# Reading a Nanobody Interface on a Barstar Family Protein, One Replacement at a Time

The target is a Barstar family protein from a Geminicoccaceae bacterium.

Target sequence: MSGWPRVARLDGRQRTKAAVMRKLRRDLRLPRHFGGNLDALFDSLTTDVGGPVRVSWHVTKGAAAGLGDDLAPLRRTMEEAAAERPDLEVAIRG

Starting nanobody, the binder, numbered sequentially from its first residue: QVQLVESVGGLVQPGDSLRLSCAASGPGLSEYLMAWFRQVPGKEREFVSHILSNGYAQYADSVEGRFTISRDSAKRTVYLQMNTLAPEDTAAYYCAAIDLDRYTGNDESGVDSWGQGTLVTVSS

Predicted complex (target, then binder):
Amino acid sequence: MSGWPRVARLDGRQRTKAAVMRKLRRDLRLPRHFGGNLDALFDSLTTDVGGPVRVSWHVTKGAAAGLGDDLAPLRRTMEEAAAERPDLEVAIRG
Amino acid sequence: QVQLVESVGGLVQPGDSLRLSCAASGPGLSEYLMAWFRQVPGKEREFVSHILSNGYAQYADSVEGRFTISRDSAKRTVYLQMNTLAPEDTAAYYCAAIDLDRYTGNDESGVDSWGQGTLVTVSS
């Protein structure tokens, strides 16, 4: 374990599921084979990414509108992952 | 900016214990991830332990079971209890503070504040 934190920040500029996944992959340094789907995200957050991990997400009205039905499953996946490990914090506002 | 000052280290014998402390001044310590790193001259600085704001602690494999990190928010102090010390634990020990809201590095460049370092020498 390297001990260095990994932090992902979603700040409203990510208005599609694909944009959210790209930001998460980049910020958390997920492997290039990361599939960009909810199962892959859960697996990465609970198994592949060494801690400590923080995901901060400011869901703006524009992002919520753009994401539409994708917003709730993305939120739920990250919150469920955080419940699996005490060194993963997910902070979602909006 | 938080300022960090480590306690004086020491020269000890194998099997001894030593407790390091790191006193913080400045804005709220409880908002930071607090960590201990160590460096042997000529080598890269390596992770020893950290403690999250929720109290969860993690350790490098080489020290797990022997070292314990703790924090006392009222005293604004982080501790590293080092038990069963061995010559390979000889290093300069550094306290570090990381503000996760500002952290963008993924390495030591993202650390907000470092202590001055304190030498722990375990005789061989």

The structures and binding outcomes described here are all computed, and none has been confirmed at the bench.

## 1. L52→F and N106→F

Problem: Does putting phenylalanine at binder positions 52 (CDR2) and 106 (CDR3) impair binding of this nanobody to the target?

Solution: Yes, binding is predicted to be badly impaired, so the baseline stays as it was. There, L52 packs against target P52 and D87, while N106 only grazes W4, P5, R6 and R29. The model finds no reliable placement for the variant. One possible reason is that two bulkier, greasy rings are hard to fit at once, but the pair doesn't show which one does the harm.

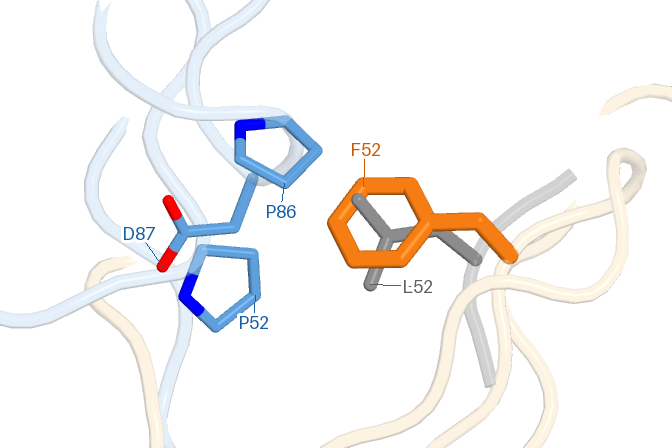
Close-up of L52→F, with the old side chain in gray, the new one in orange and target residues P52, P86 and D87 in blue. In every panel, a dashed line is a polar contact in that particular model; the text counts only contacts that most of the models share.

## 2. L52→M and D107→I

Problem: I'm planning to introduce L52→M in CDR2 and D107→I in CDR3. What happens to binding?

Solution: Predicted binding stays put, and the baseline is kept. The binder shifts on the target. L52's contacts with target P52 and D87 give way to M52 packing on P5 and E89, and I107 now rests on W4, which D107 hardly reached. E31 gains a salt bridge with target R93, but F47 loses its packing on S2 and G3, and H50 its packing on P52. Gains and losses plausibly cancel, since both new side chains remain able to make nonpolar contacts.

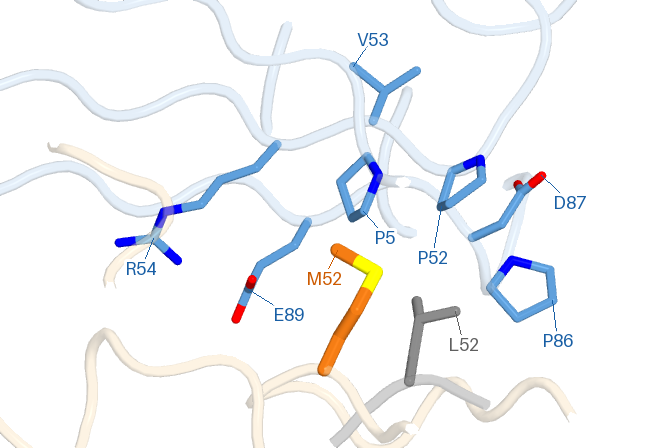
Close-up of L52→M beside target residues P5, P52, D87 and E89.

## 3. L52→W, S53→N and E108→I

Problem: What's the likely effect of L52→W and S53→N in CDR2, combined with E108→I in CDR3?

Solution: Likely a large loss in binding, so the baseline doesn't change. In it, L52 packs on target P52 and D87, E108 lies against W4, and S53 has no steady contact. With all three replacements, the model can't place the binder with confidence. Tryptophan is much larger than leucine and may not fit here, although the other two replacements could share the blame.

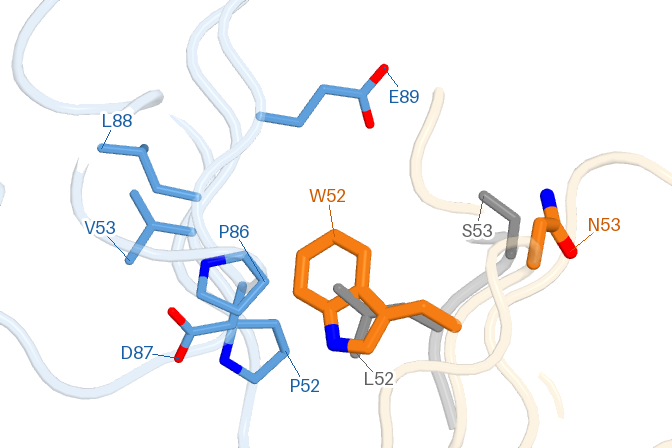
Close-up of L52→W and S53→N beside target residues P52, D87 and E89.

## 4. L52→Y and D101→V

Problem: Does pairing L52→Y in CDR2 with D101→V in CDR3 sacrifice binding strength?

Solution: Yes, much of the predicted strength is sacrificed, and the baseline stands. Its D101 forms a salt bridge with target R54 and a backbone hydrogen bond to R9, while L52 packs on P52 and D87. No dependable pose emerges for the variant. Valine has no charge to offer R54, which probably hurts, but the effect of Y52 can't be separated from it.

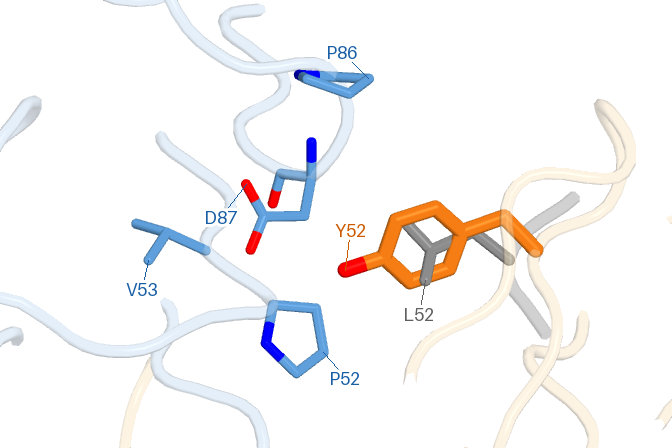
Close-up of L52→Y beside target residues P52, V53, P86 and D87.

## 5. Y103→W and N106→F

Problem: Does the CDR3 pair Y103→W and N106→F impair binding of this nanobody to the target?

Solution: Yes, a large impairment is predicted, and the baseline is retained. Y103 is well used there: its side chain hydrogen-bonds to the backbone of target P5 and packs on P5 and V7, and its own backbone bonds to R9. N106 makes only light contact. The variant's pose is uncertain. Adding bulk at two places in one loop may be too much, though neither replacement is tested alone.

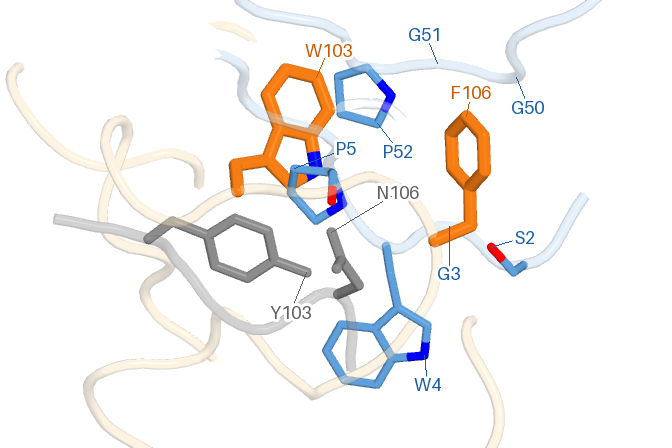
Close-up of Y103→W and N106→F beside target residues G3, W4, P5 and P52.

## 6. Q58→V and N106→F

Problem: I'm planning to introduce Q58→V in CDR2 and N106→F in CDR3. What happens to binding?

Solution: Predicted binding decreases sharply, leaving the baseline in place. Its Q58 packs on target M1 and D87 and hydrogen-bonds to D87. Valine can't make that hydrogen bond, which may contribute, but N106→F is present too, and the model offers no trustworthy pose from which to apportion the loss.

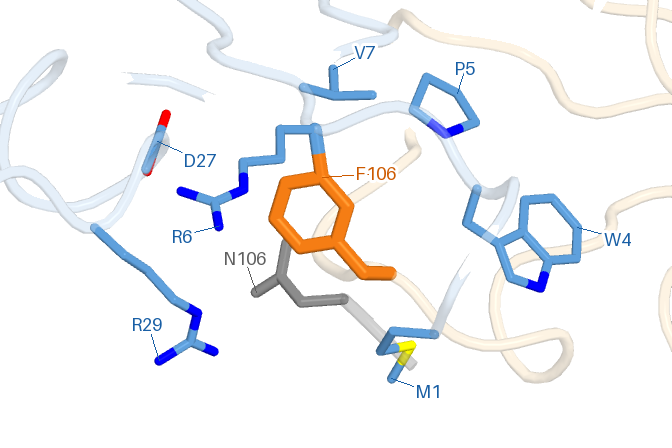
Close-up of N106→F beside target residues W4, P5, R6 and R29.

## 7. Y59→I, N106→K and D107→F

Problem: What's the likely effect of Y59→I in CDR2 with N106→K and D107→F in CDR3?

Solution: Likely a large loss in binding, so the baseline carries on. All three original residues sit at the edge of the interface: Y59 near target M1, N106 near W4, P5, R6 and R29, and D107 near W4. The variant has no well-defined pose. Bringing a positive lysine close to two target arginines is a plausible source of repulsion, but the three effects remain tangled.

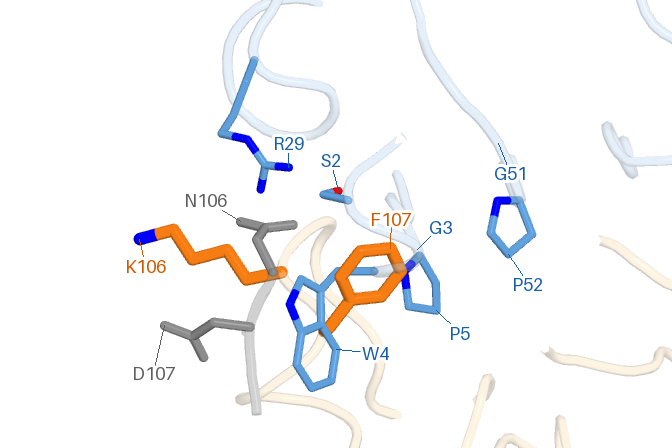
Close-up of N106→K and D107→F beside target residues W4, P5, R29 and P52.

## 8. H50→W, L52→F and D107→P

Problem: Does combining H50→W and L52→F in CDR2 with D107→P in CDR3 sacrifice binding strength?

Solution: No, predicted strength improves, and this variant becomes the new baseline. H50 packed on target G3 and P52; W50 covers G3, W4, P5 and P52, and its side chain hydrogen-bonds to the backbone of G3. F52 extends L52's contacts with P52 and D87 to P5 and E89, and P107 packs on W4. Larger aromatic surfaces probably suit this proline- and tryptophan-rich patch, though the gain belongs to the trio.

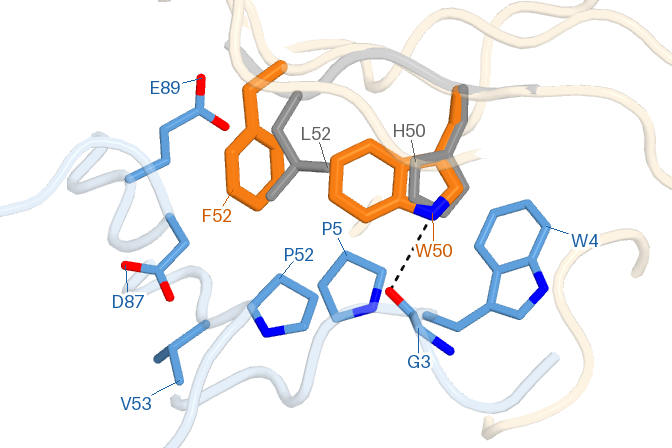
Close-up of H50→W and L52→F beside target residues G3, W4, P5, P52, D87 and E89.

## 9. F52→V and S53→K

Problem: Does changing two neighbors in CDR2, F52→V and S53→K, impair binding of this nanobody to the target?

Solution: Yes, severely, according to the prediction, and the baseline remains. Its F52 packs on target P5, P52, D87 and E89, while S53 hydrogen-bonds to E89 through both backbone and side chain. The variant can't be placed confidently. Valine offers less surface than phenylalanine, a likely handicap. Lysine might have been expected to suit acidic E89, so its part in the result is unclear.

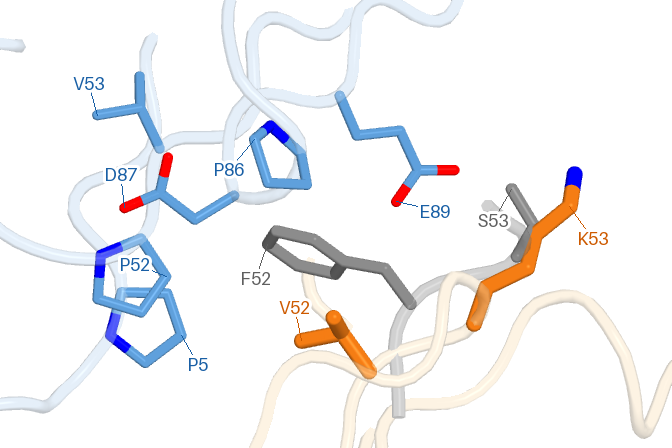
Close-up of F52→V and S53→K beside target residues P5, P52, D87 and E89.

## 10. L100→Y and Y103→W

Problem: I'm planning to introduce L100→Y and Y103→W, both in CDR3. What happens to binding?

Solution: Predicted binding increases, and the variant becomes the new baseline. Y100 keeps L100's backbone hydrogen bond to target R9 and its packing on R54, but not its contact with V7. W103 keeps the backbone bond to R9 and packs on P5 as well as V7. In CDR1, S30 gains a backbone bond to R54. The extra aromatic surface may help, but the two replacements share the credit.

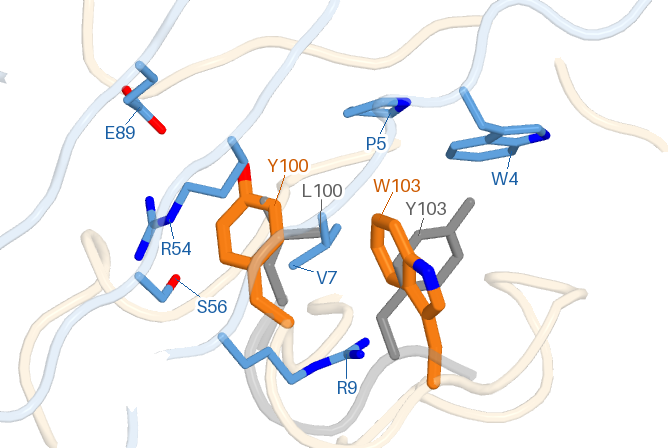
Close-up of L100→Y and Y103→W beside target residues P5, V7, R9 and R54.

## 11. Y56→F and Y100→H

Problem: What's the likely effect of Y56→F in CDR2 together with Y100→H in CDR3?

Solution: Likely a large loss in binding, so the baseline holds. The contacts don't explain its size. F56 still packs on target P86 and D87, as Y56 did. H100 keeps the backbone bond to R9 and the packing on R54, and even adds V7 packing and a side-chain hydrogen bond to R54. The one listed loss is S30's backbone bond to R54.

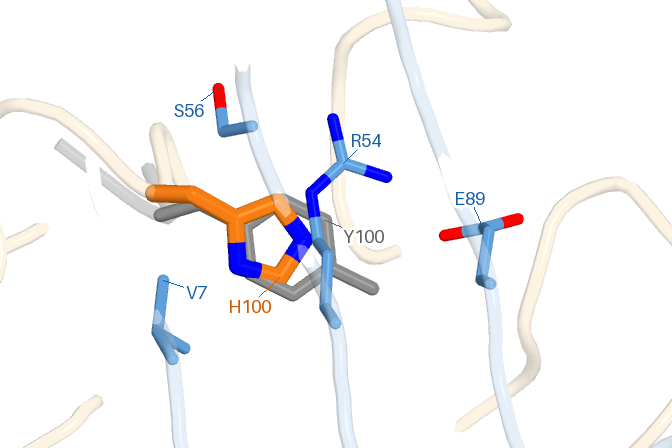
Close-up of Y100→H beside target residues V7, R54, S56 and E89.

## 12. E31→Y and W50→L

Problem: Does pairing E31→Y in CDR1 with W50→L in CDR2 sacrifice binding strength?

Solution: Yes, a large share of predicted strength is sacrificed, and the baseline is unchanged. Its E31 forms a salt bridge with target R93, and W50 packs on W4, P5 and P52 while hydrogen-bonding to the backbone of G3. The variant has no reliable pose. Tyrosine can't replace E31's negative charge, nor leucine the ring of W50; either loss, or both, could matter.

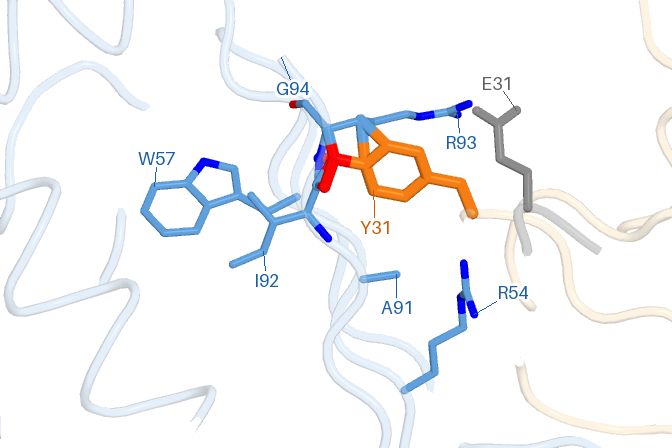
Close-up of E31→Y beside target residues R54, W57, A91 and R93.

## 13. S53→Y and Q58→V

Problem: Does the CDR2 pair S53→Y and Q58→V impair binding of this nanobody to the target?

Solution: No, it is predicted to improve binding, and the variant is the new baseline. Y53 keeps the backbone hydrogen bond to target E89 that S53 made. Q58 had packed on P52; V58 packs on G3 instead. E31 also picks up a salt bridge with R54. Valine may be the better match for a nonpolar contact, but the contacts don't show what Y53's side chain adds.

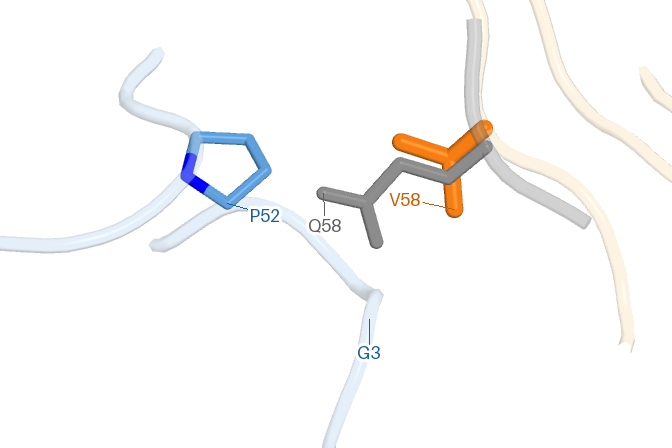
Close-up of Q58→V beside target residues G3 and P52.

## 14. Y53→S and Y100→L

Problem: I'm planning to introduce Y53→S in CDR2 and Y100→L in CDR3. What happens to binding?

Solution: Predicted binding decreases greatly, so the baseline is kept. L100 retains Y100's listed contacts with target V7, R54 and R9, and S53 adds a side-chain hydrogen bond to E89. Elsewhere, however, E31 loses its salt bridge with R54, S30 its backbone bond to R54, and F52 its packing on V53. Losing the charge pairing may explain part of the drop, but not which replacement causes it.

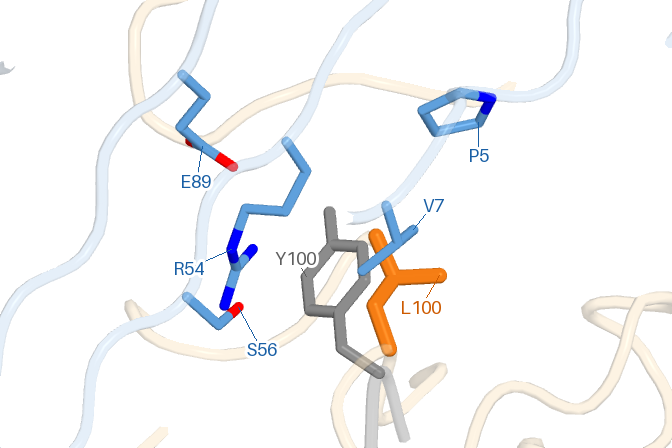
Close-up of Y100→L beside target residues P5, V7, R54 and E89.

## 15. E31→Y, F52→H and I98→L

Problem: What's the likely effect of E31→Y in CDR1, F52→H in CDR2 and I98→L in CDR3?

Solution: Likely a large loss in binding, and the baseline stays. Its E31 bridges target R54 and R93, F52 packs across P5, P52, V53, R54, D87 and E89, and I98 packs on W4. The variant's placement is unresolved. Removing a negative charge that faces two arginines is a plausible cause, and histidine is more polar than the ring it replaces; the contributions can't be divided.

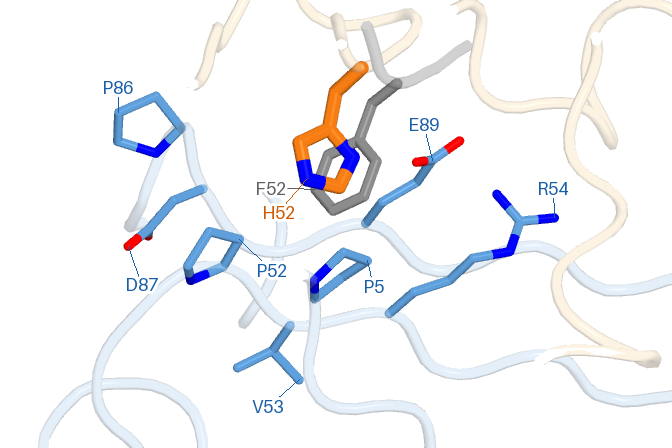
Close-up of F52→H beside target residues P5, P52, V53, R54, D87 and E89.

## 16. W50→H and Y100→L

Problem: Does pairing W50→H in CDR2 with Y100→L in CDR3 sacrifice binding strength?

Solution: Yes, the predicted sacrifice is large, and the baseline survives. H50 keeps the side-chain hydrogen bond to the backbone of target G3 and the packing on W4, but loses W50's packing on G3, P5 and P52. L100 keeps Y100's contacts and adds P5. E31's salt bridge with R54 disappears again. Histidine's smaller surface probably costs something, though Y100→L may too.

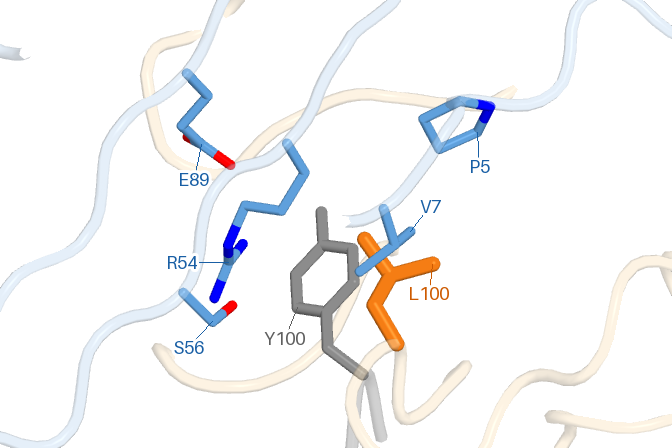
Close-up of Y100→L beside target residues P5, V7, R54 and E89.

## The best design, and what this target wants

The best design overall is the variant from section 13, predicted to bind far better than the starting nanobody.

Final nanobody sequence: QVQLVESVGGLVQPGDSLRLSCAASGPGLSEYLMAWFRQVPGKEREFVSWIFYNGYAVYADSVEGRFTISRDSAKRTVYLQMNTLAPEDTAAYYCAAIDYDRWTGNPESGVDSWGQGTLVTVSS

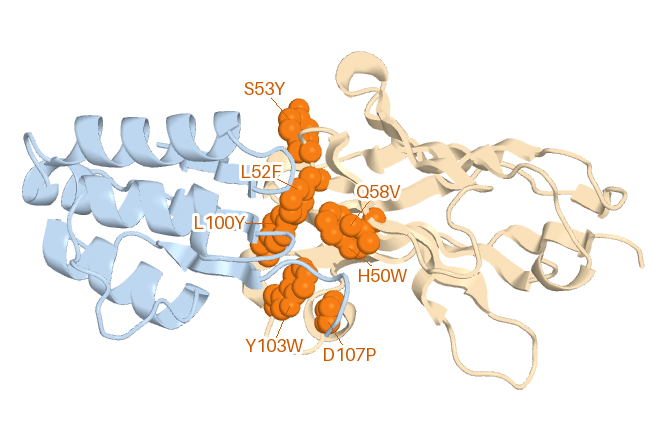
The whole final complex, with the target in pale blue, the binder in pale orange and the side chains that differ from the start as orange spheres.

The predictions favor broad nonpolar contact with target W4, P5 and P52, framed by polar and charged contacts. At binder position 50, they favor tryptophan: both variants that replace it, with leucine or histidine, fare much worse, each alongside another change. Position 52 favors phenylalanine once W50 and P107 are present. Methionine is tolerated in the starting design, while the variants carrying tryptophan, tyrosine, valine or histidine there all lose heavily.

In CDR3, Y100 and W103 arrive together in a better design, and every later variant that replaces Y100 is much worse, even when its contacts survive. Proline at 107 goes with a gain, isoleucine with no change and phenylalanine with a loss, always in company. I98 also packs on W4 and is best left alone.

Around the rim, position 31 wants a negative charge facing target R54 and R93; both variants with tyrosine there fail. Valine at 58 does well beside Y53, but poorly in the earlier background beside F106. Tyrosine is the favored residue at 53, for reasons the contacts leave open.

The advice to avoid changing N106 is more tentative: all four variants that do so, three with phenylalanine and one with lysine, are predicted to be far weaker, yet none tests that position alone.